# Designing an antibody Fv against a DUF3253 protein

The target is a bacterial DUF3253 domain-containing protein.

Target sequence: MSDAAIREAILAAAVARGADKSLCPSEVARALAPEDWRPLMGRVRREAIALAREGRIEVLRKGRPVDPGAEIRGVIRLRIRP

Starting Fv, numbered sequentially along each chain: VH: EVKLHQSGAELVNPGASVKISCKAPGYTLLKQYVEWVKQRPGHGLEWIGEIIPQLGKTNYNEKFKDKATFTADTSSNTAYMQLSSLTSDDSAVYYCAKTTLLYWGQGTTVTVSS VL: DIELTQSPSSMYASLGERVTITCKASQDISNYLNWFQQKPGKSPKTLIYHTSSLLDGVPSRFSGSGSGQDYSLIISSLEFEDMGIYYCLQVSPGRFTFGGGTKLELK

Folding the sequences together gives this model.
């Protein structure tokens, strides 16, 4: 599982969800590795933050977009950038 | 590895328009950013802009906003860039790419004749 | 716009040599810097994204490093197939920009 494939899966999931809704990073990890998804969670999170810093998606905490350049701790959700 | 396939070379008159297609056989472009790039000898590479085909969302480099138009046909899994009001400065190789310029098409050479 | 300055603009190197190509950004780009190779008459081929992440199928002799404004592409042991032009690309939000290229020729 390459990091580039993880990036593509994040984008595809975010686009499929649409700009009005968010998704949990675990949805991406489960789509990529249904029977052993937990080990991917760190990589999915890291690549999602990278995509947000590139302006491709938003990282949300508690329903609000956060600065992807800042340190982000805790539970996040993802959304395609409008 | 997935390859992007672009339409063939174009020889066109000044003032005309051209439309370049971009496909990824066996892979959907609809849920990805599709980016467009211009390359001229001696002028390097320039990012023209991008589209998310499924959402119809576009973002243009200001330099190209009156030159390029991005569209997509979801039924054919094809992204398009139209270049209008062609001049000699538009003679270049044009690339499509995806996933933040990680994967590139073979390029389409546009030559604007005098 | 963020300007990227590559050095050198061209170079000759021998098979097996360690090659280093640099890219300097006009401002901090926070490691969002990619490298790609282009051979004459061919399409670009991405080597590295996010400063140091190797794209799948790229030989391990390629590596990248850097931070802030200063970035490097390294070929640990040059092979015949590595001839071509190398470009850096910054992917910060808003607008992507490219370096001027480094032409790598075999001695």
């Amino acid at each position: 599982m390459s990091d580039a494939a993880i990036r593509e899966a994040i984008l595809a999931a975010a686009v499929a969800r649409g700009a009005d809704k968010s998704l949990c990073p675990s949805e991406v990890a489960r789509a990529l590795a249904p029977e052993d998804w937990r080990p991917l969670m760190g990589r999915v999170r890291r690549e999602a933050i990278a995509l947000a810093r590139e302006g491709r998606i938003e990282v949300l905490r508690k329903g609000r977009p956060v600065d992807p350049g800042a340190e982000i701790r805790g539970v996040i959700r993802l959304r395609i950038r409008p | 590895e997935v390859k992007l396939h672009q339409s063939g070379a174009e020889l066109v008159n000044p003032g005309a328009s051209v439309k370049i297609s971009c496909k990824a056989p066996g892979y959907t472009l609809l849920k990805q950013y599709v980016e467009w790039v211009k390359q001229r000898p001696g002028h390097g590479l320039e990012w023209i802009g991008e589209i998310i085909p499924q959402l119809g969302k576009t973002n243009y480099n200001e330099k190209f906003k009156d030159k390029a138009t991005f569209t997509a046909d979801t039924s054919s899994n094809t992204a398009y860039m139209q270049l209008s009001s062609l001049t000699s400065d538009d003679s270049a190789v044009y690339y499509c790419a995806k996933t933040t310029l990680l994967y590139w098409g073979q390029g389409t050479t546009v030559t604007v004749s005098s | 716009d963020i300007e990227l300055t590559q050095s050198p603009s061209s170079m000759y190197a021998s098979l097996g040599e360690r090659v280093t190509i640099t890219c300097k950004a006009s401002q901090d780009i926070s490691n969002y810097l990619n490298w790609f190779q282009q051979k004459p008459g061919k399409s670009p081929k991405t080597l590295i994204y996010h400063t140091s992440s190797l794209l799948d199928g790229v030989p391990s002799r390629f590596s990248g490093s850097g931070s802030g404004q200063d970035y490097s592409l390294i070929i640990s042991s040059l092979e015949f197939e590595d001839m071509g032009i190398y470009y850096c690309l910054q992917v910060s939000p808003g607008r992507f920009t490219f370096g001027g290229g480094t032409k790598l020729e075999l001695k």

All structures and effects on binding described here are computed estimates, and none has been tested by experiment.

## Step 1

Problem: Heavy-chain K31, in CDR-H1, lies against A12, V15 and A16 on a target helix. What follows from changing K to L at position 31?

Solution: The substitution is predicted to be harmless but brings no gain, so the starting design remains the current lead. Leucine touches the same residues, probably standing in for the hydrocarbon part of lysine. Elsewhere, heavy-chain K57 and T100 lose hydrogen bonds to the target.

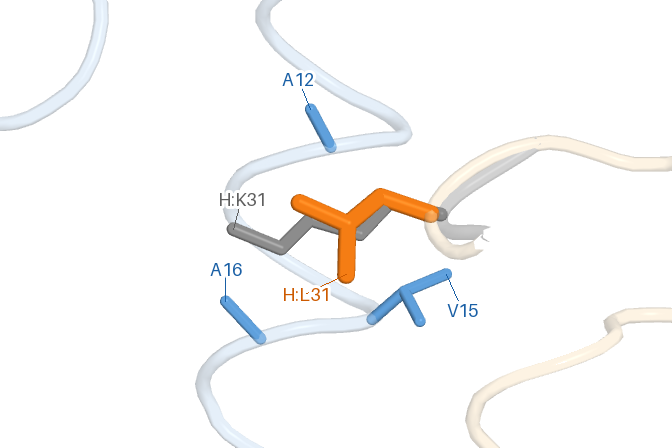
Heavy-chain K to L at position 31, with the old side chain in gray, the new one in orange, and target A12, V15 and A16 in blue. Only one of the repeated predictions is pictured each time, with dashes for its possible hydrogen bonds; the description keeps to bonds found in a majority of the models.

## Step 2

Problem: Heavy-chain Y33, in CDR-H1, rests on target L11 and R56 and hydrogen-bonds to the R56 backbone. How does Y to M at position 33 fare?

Solution: It is predicted to be severely damaging and is discarded. The binder cannot be placed reliably, so there are no new contacts to read. Methionine lacks both the ring and the hydroxyl, and either could matter.

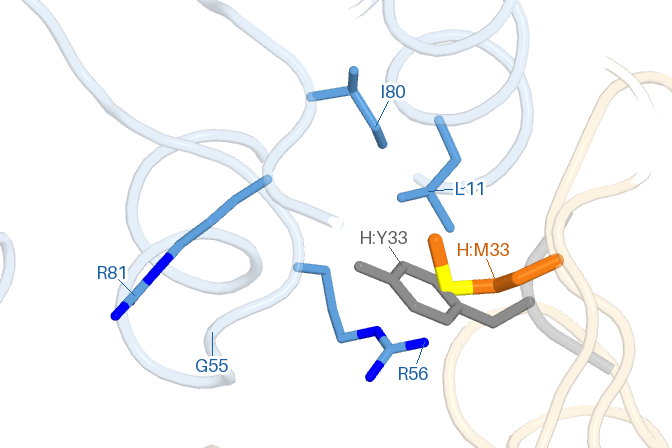
Heavy-chain Y to M at position 33, with target L11, R56 and I80.

## Step 3

Problem: In CDR-H2, heavy-chain Q54 touches target V15, while heavy-chain K57 leans on target P82 and hydrogen-bonds to its backbone. What happens with Q to L at position 54 plus K to R at position 57?

Solution: The pair outperforms the current lead in silico and is carried forward. L54 offers V15 a nonpolar partner, and R57 keeps the P82 contacts while also bonding to the backbone of target R81. Both hydrophobic packing and arginine's additional hydrogen-bond donors are plausible causes, and this step cannot separate them.

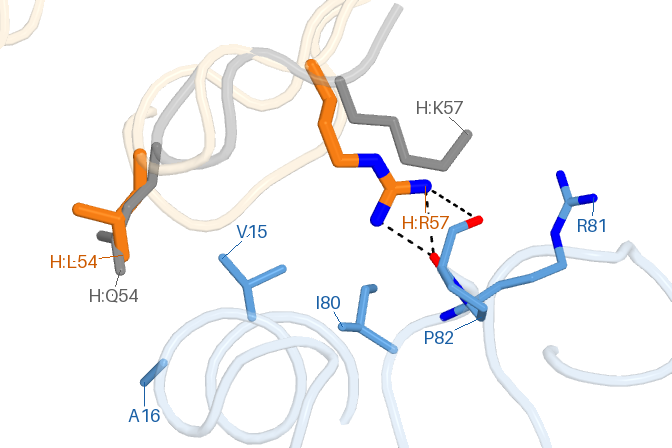
Heavy-chain Q to L at position 54 and K to R at position 57, with target V15, R81 and P82.

## Step 4

Problem: Light-chain V91, in CDR-L3, sits against target E54. What is the effect of V to L at position 91?

Solution: This is predicted to be helpful, and L91 joins the current lead. It still contacts E54, and its longer reach may fit better against the glutamate's methylene groups. Meanwhile, light-chain Y32 loses contact with E54, and light-chain Y49 gains a hydrogen bond to target D3.

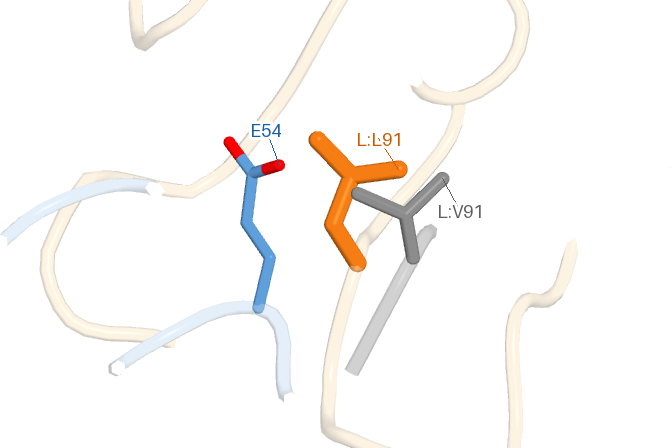
Light-chain V to L at position 91, beside target E54.

## Step 5

Problem: Heavy-chain Y33 contacts target L11 and R56 and bonds to the R56 backbone. What does removing only its hydroxyl, with Y to F at position 33, do?

Solution: The variant underperforms badly in silico, so tyrosine stays. F33 lies against target L11, R56 and I80, but the backbone bond is gone. Heavy-chain Y103 also leaves target A4, and light-chain Y49 loses its bond to target D3. Since the ring still packs, the hydroxyl appears to be the critical feature.

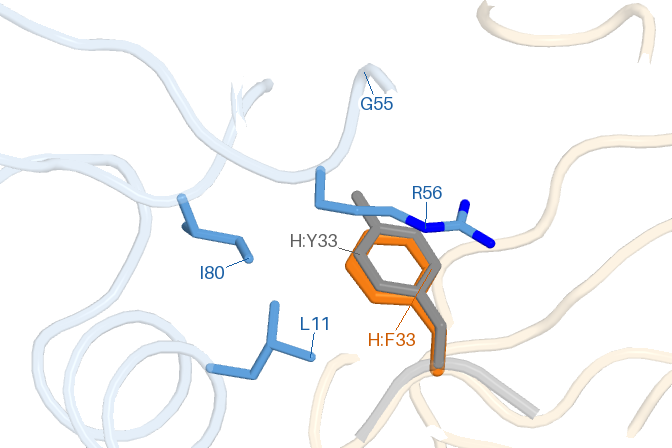
Heavy-chain Y to F at position 33, among target L11, G55, R56 and I80.

## Step 6

Problem: Heavy-chain Y33 meets target L11 and R56, and light-chain L91 meets target E54. What if heavy-chain Y to F at position 33 comes with light-chain L to F at position 91?

Solution: The combination is predicted to be very harmful, and neither substitution is kept. Both rings contact the target, but the R56 backbone bond is again missing, as are bonds from heavy-chain T99 to target E8 and heavy-chain T100 to target E54. The lost hydroxyl could explain the result alone, leaving the effect of F91 unknown.

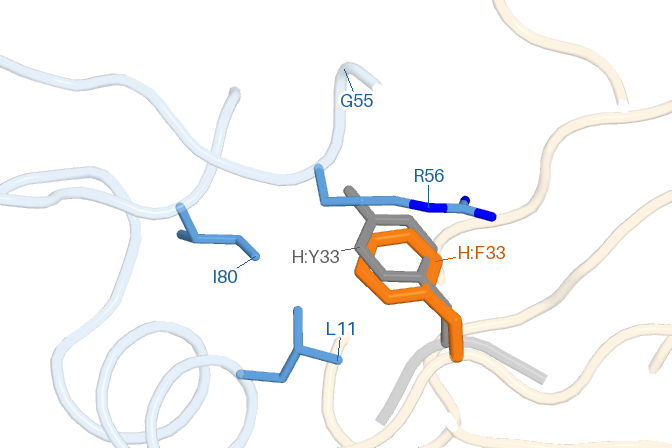
Heavy-chain Y to F at position 33, near target L11, R56 and I80.

## Step 7

Problem: Heavy-chain K31 still covers target A12, V15 and A16. How does K to L at position 31 behave in the current lead?

Solution: This time it is predicted to be highly damaging and is rejected. The binder shifts, L31 lands on target E8, and heavy-chain Q32 and Y33 lose their contacts with target E8 and L11, respectively. The contrast with step 1 suggests that tolerance here depends on the rest of the binder, though the contacts do not reveal why.

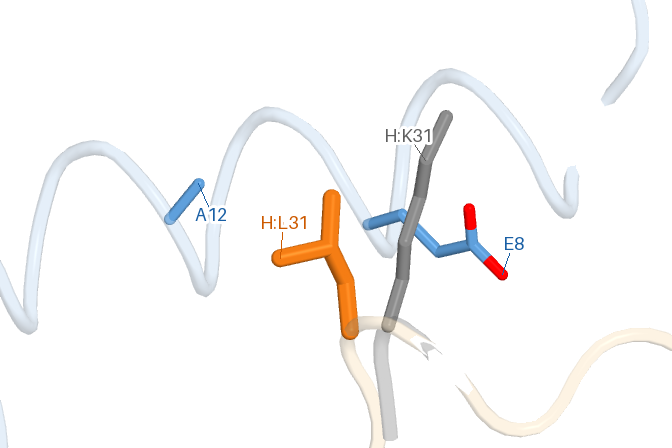
Heavy-chain K to L at position 31, with target E8 and A12 and the old binder overlaid on the new pose.

## Step 8

Problem: Heavy-chain T99, in CDR-H3, touches target E8 and hydrogen-bonds to it. What comes of T to P at position 99?

Solution: In silico, the variant underperforms by a wide margin, and T99 is retained. The binder docks differently, with P99 only grazing target E54. Proline has no hydrogen-bond donor and restricts the backbone, so it may distort the loop as well as remove the bond.

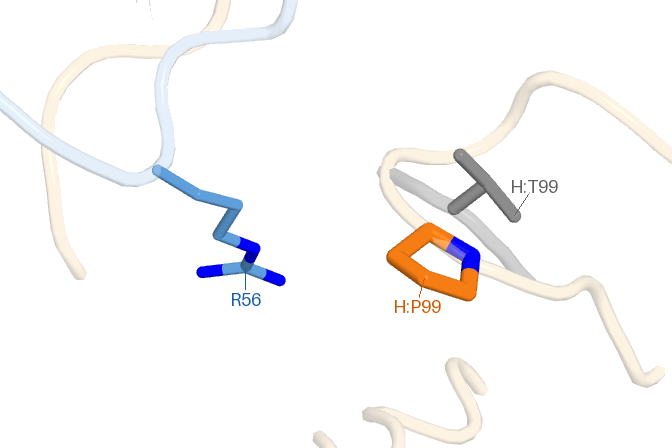
Heavy-chain T to P at position 99, with target R56 and the old binder overlaid on the new pose.

## Step 9

Problem: Heavy-chain K31 contacts target A12, V15 and A16, while heavy-chain Q32 touches target E8 and bonds to its backbone. What results from K to L at position 31 plus Q to M at position 32?

Solution: Together they are predicted to be strongly harmful and are dropped. In a different binding arrangement, L31 meets E8 and M32 finds no stable partner. Losing the glutamine amide may contribute, but L31 alone is already very damaging in this background.

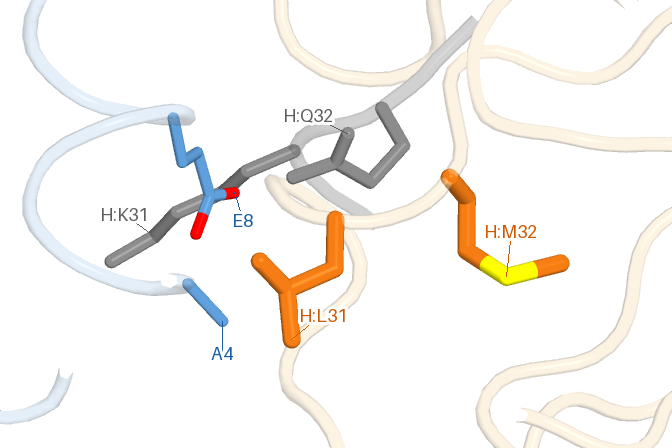
Heavy-chain K to L at position 31 and Q to M at position 32, with target A4 and E8 and the old binder overlaid on the new pose.

## Step 10

Problem: Heavy-chain T100, in CDR-H3, hydrogen-bonds to target R7, E54 and R56. How does the design respond to T to M at position 100?

Solution: It underperforms in silico, and the current lead stands. M100 lies against target L11 and R56 without those bonds, and heavy-chain E35 loses its salt bridge to R56. This charged cluster seems to suit a small hydroxyl better than a long nonpolar chain.

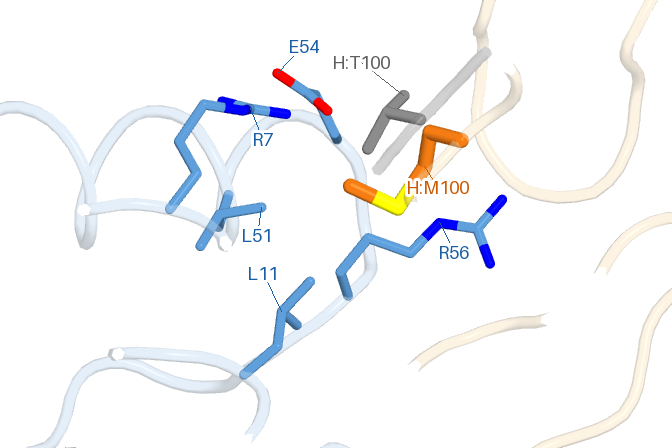
Heavy-chain T to M at position 100, with target R7, L11, E54 and R56.

## Step 11

Problem: Light-chain Y32, in CDR-L1, rests on target A50 and R53 and hydrogen-bonds to R53. What does Y to A at position 32 bring?

Solution: The substitution is predicted to be advantageous and enters the current lead. A32 touches target E54, light-chain H50 gains contact with target R53, and heavy-chain T100 settles against target R56. Removing the ring may let neighboring loops seat more comfortably. The contacts explain this only partly, because heavy-chain E35, T99 and T100 lose polar interactions.

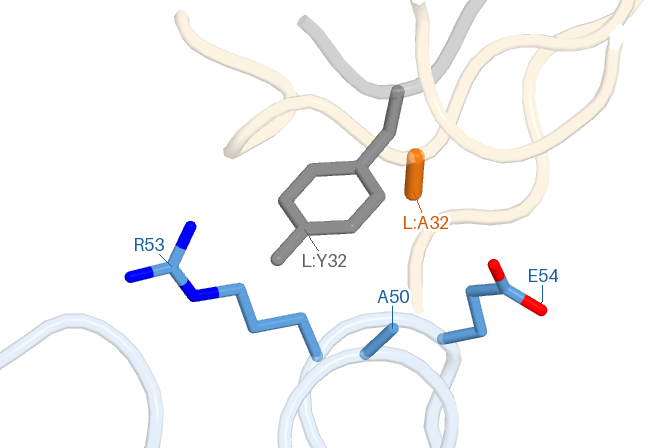
Light-chain Y to A at position 32, beside target A50, R53 and E54.

## Step 12

Problem: Heavy-chain Q32 bonds to the backbone of target E8, and heavy-chain L55, in CDR-H2, contacts target V15. What about Q to R at position 32 with L to Y at position 55?

Solution: The pair is predicted to be severely damaging and is set aside. The binder relocates, with R32 forming salt bridges to target D20 and E58 near the positive target R79, and Y55 lying along target P65 to P68. Either larger side chain may fit the original site poorly. Attractive contacts in a new location evidently need not mean improvement.

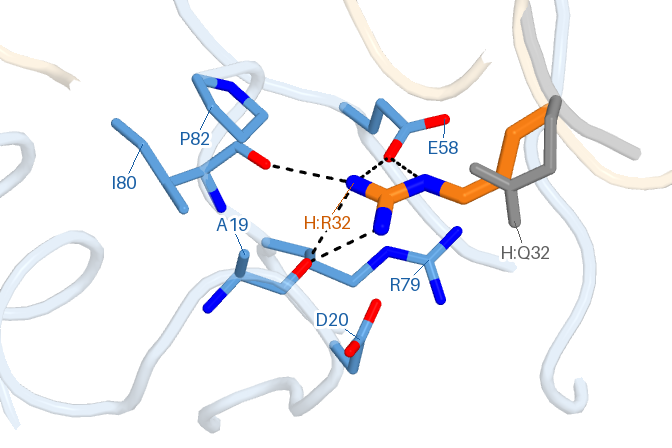
Heavy-chain Q to R at position 32, with target D20, E58 and R79 and the old binder overlaid on the new pose.

## Step 13

Problem: Light-chain N31, in CDR-L1, only brushes target R53. What is expected from N to R at position 31?

Solution: It is predicted to be tolerated, without benefit, and is not adopted. R31 brings its positive charge near R53. At this peripheral position, solvent and side-chain flexibility may soften the repulsion.

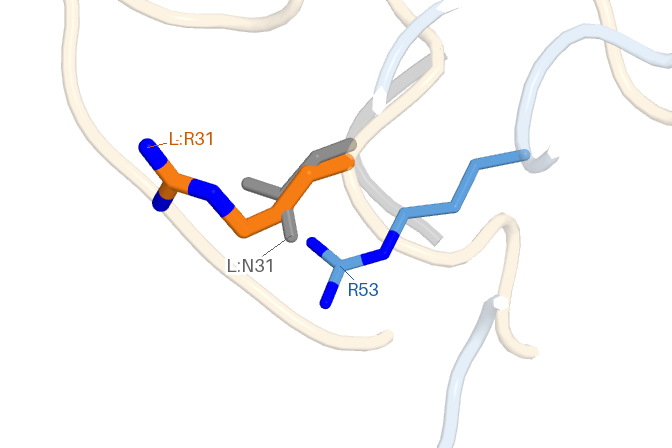
Light-chain N to R at position 31, near target R53.

## Step 14

Problem: Heavy-chain E35, in CDR-H1, now makes only marginal contact with target R56. How does E to K at position 35 turn out?

Solution: The charge reversal is predicted to be very harmful, so E35 remains. K35 sits near the positive R56, and a regained bond from heavy-chain T99 to target E8 does not compensate. R56 is surrounded by binder residues, which probably makes repulsion harder to escape than in step 13.

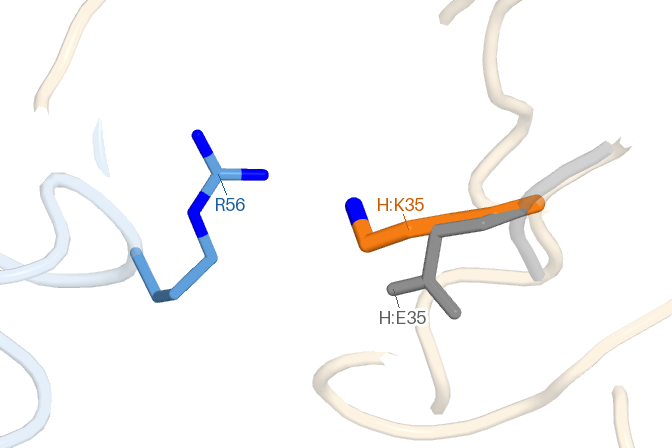
Heavy-chain E to K at position 35, near target R56.

## Step 15

Problem: Heavy-chain R57 bonds to the backbone of target R81 and leans on target P82. What happens on reverting R to K at position 57?

Solution: The reversion performs about equally in silico, and the current lead keeps R57. Lysine holds the P82 contact without the R81 bond, so that bond seems dispensable. This hints that heavy-chain L54 matters more in step 3, although the background has since changed.

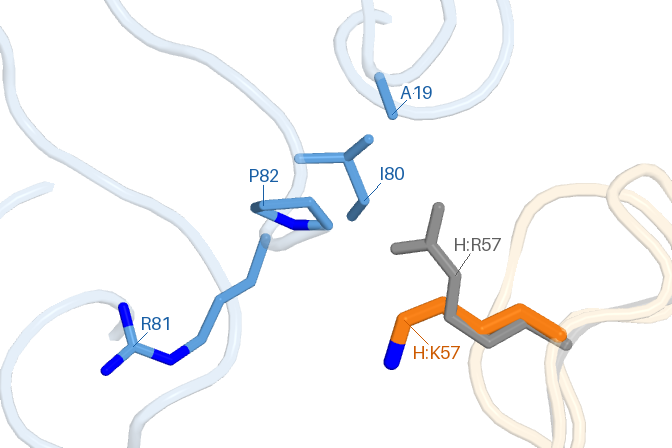
Heavy-chain R to K at position 57, with target I80, R81 and P82.

## Step 16

Problem: Light-chain A32 touches target E54, while light-chain Y49, in the framework, contacts target R7 and bonds to the backbone of target A4. What follows from A to F at position 32 plus Y to W at position 49?

Solution: This pair is predicted to be harmful and is left behind. F32 covers target A50, R53 and E54, and W49 covers target D3, A4 and R7 without the backbone bond. Light-chain H50 loses contact with A50 and R53. Renewed crowding at position 32 would agree with step 11, but tryptophan may also be responsible.

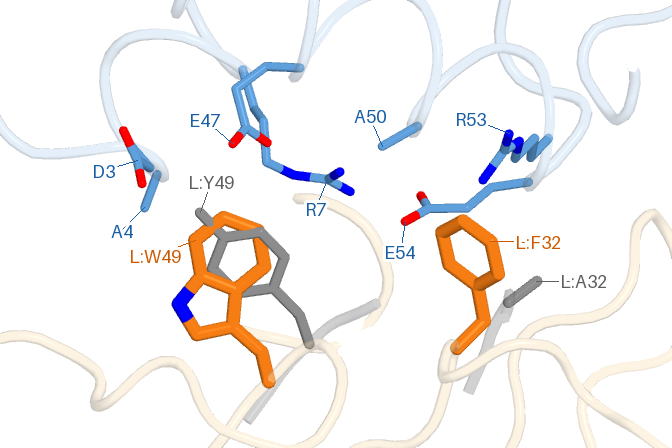
Light-chain A to F at position 32 and Y to W at position 49, with target D3, A4, R7, A50, R53 and E54.

## Step 17

Problem: Heavy-chain Y33 contacts target L11, R56 and I80 and bonds to the R56 backbone, while heavy-chain E50, in CDR-H2, forms a salt bridge with R56. What do Y to N at position 33 and E to Q at position 50 do together?

Solution: The variant underperforms drastically in silico and is discarded. No dependable model of the complex emerges. Asparagine is probably too short to replace tyrosine, and glutamine lacks the charge for a salt bridge, but their separate costs are unresolved.

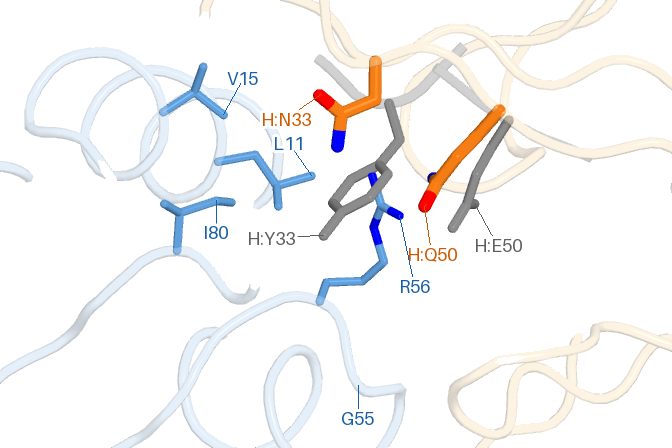
Heavy-chain Y to N at position 33 and E to Q at position 50, with target L11, R56 and I80.

## The final design and what the target favors

The best design comes from step 11 and far outperforms the start in silico, with a confidently modeled interface. Its heavy-chain substitutions are Q to L at position 54 and K to R at position 57. Its light-chain substitutions are Y to A at position 32 and V to L at position 91.

Final sequence: VH: EVKLHQSGAELVNPGASVKISCKAPGYTLLKQYVEWVKQRPGHGLEWIGEIIPLLGRTNYNEKFKDKATFTADTSSNTAYMQLSSLTSDDSAVYYCAKTTLLYWGQGTTVTVSS VL: DIELTQSPSSMYASLGERVTITCKASQDISNALNWFQQKPGKSPKTLIYHTSSLLDGVPSRFSGSGSGQDYSLIISSLEFEDMGIYYCLQLSPGRFTFGGGTKLELK

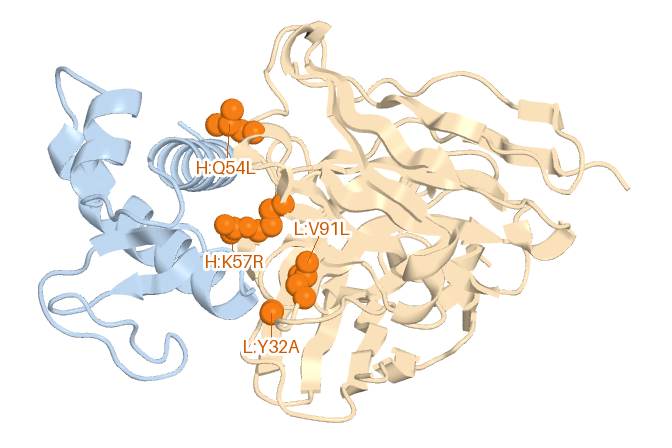
The final complex, with the target in pale blue, the binder in pale orange, and side chains that differ from the start as orange spheres.

The predictions favor a binder organized around target R56. Heavy-chain position 33 calls for tyrosine, hydroxyl included, with acidic residues at heavy-chain 35 and 50 and a small polar threonine at heavy-chain 100. Target E8 is held by heavy-chain Q32, T99 and a salt bridge from K98. Around target V15, the favored design presents nonpolar heavy-chain I52, L54 and L55 and retains heavy-chain K31, while heavy-chain 57 accepts lysine or arginine. Beside target E54, the preference is for leucine at light-chain 91 and a small alanine at light-chain 32.

The models argue against replacing heavy-chain Y33, placing positive charge beside target R56, or putting proline at heavy-chain 99 or methionine at heavy-chain 100. They also caution against leucine at heavy-chain 31, which is tolerated in the starting design but very damaging once other positions have changed.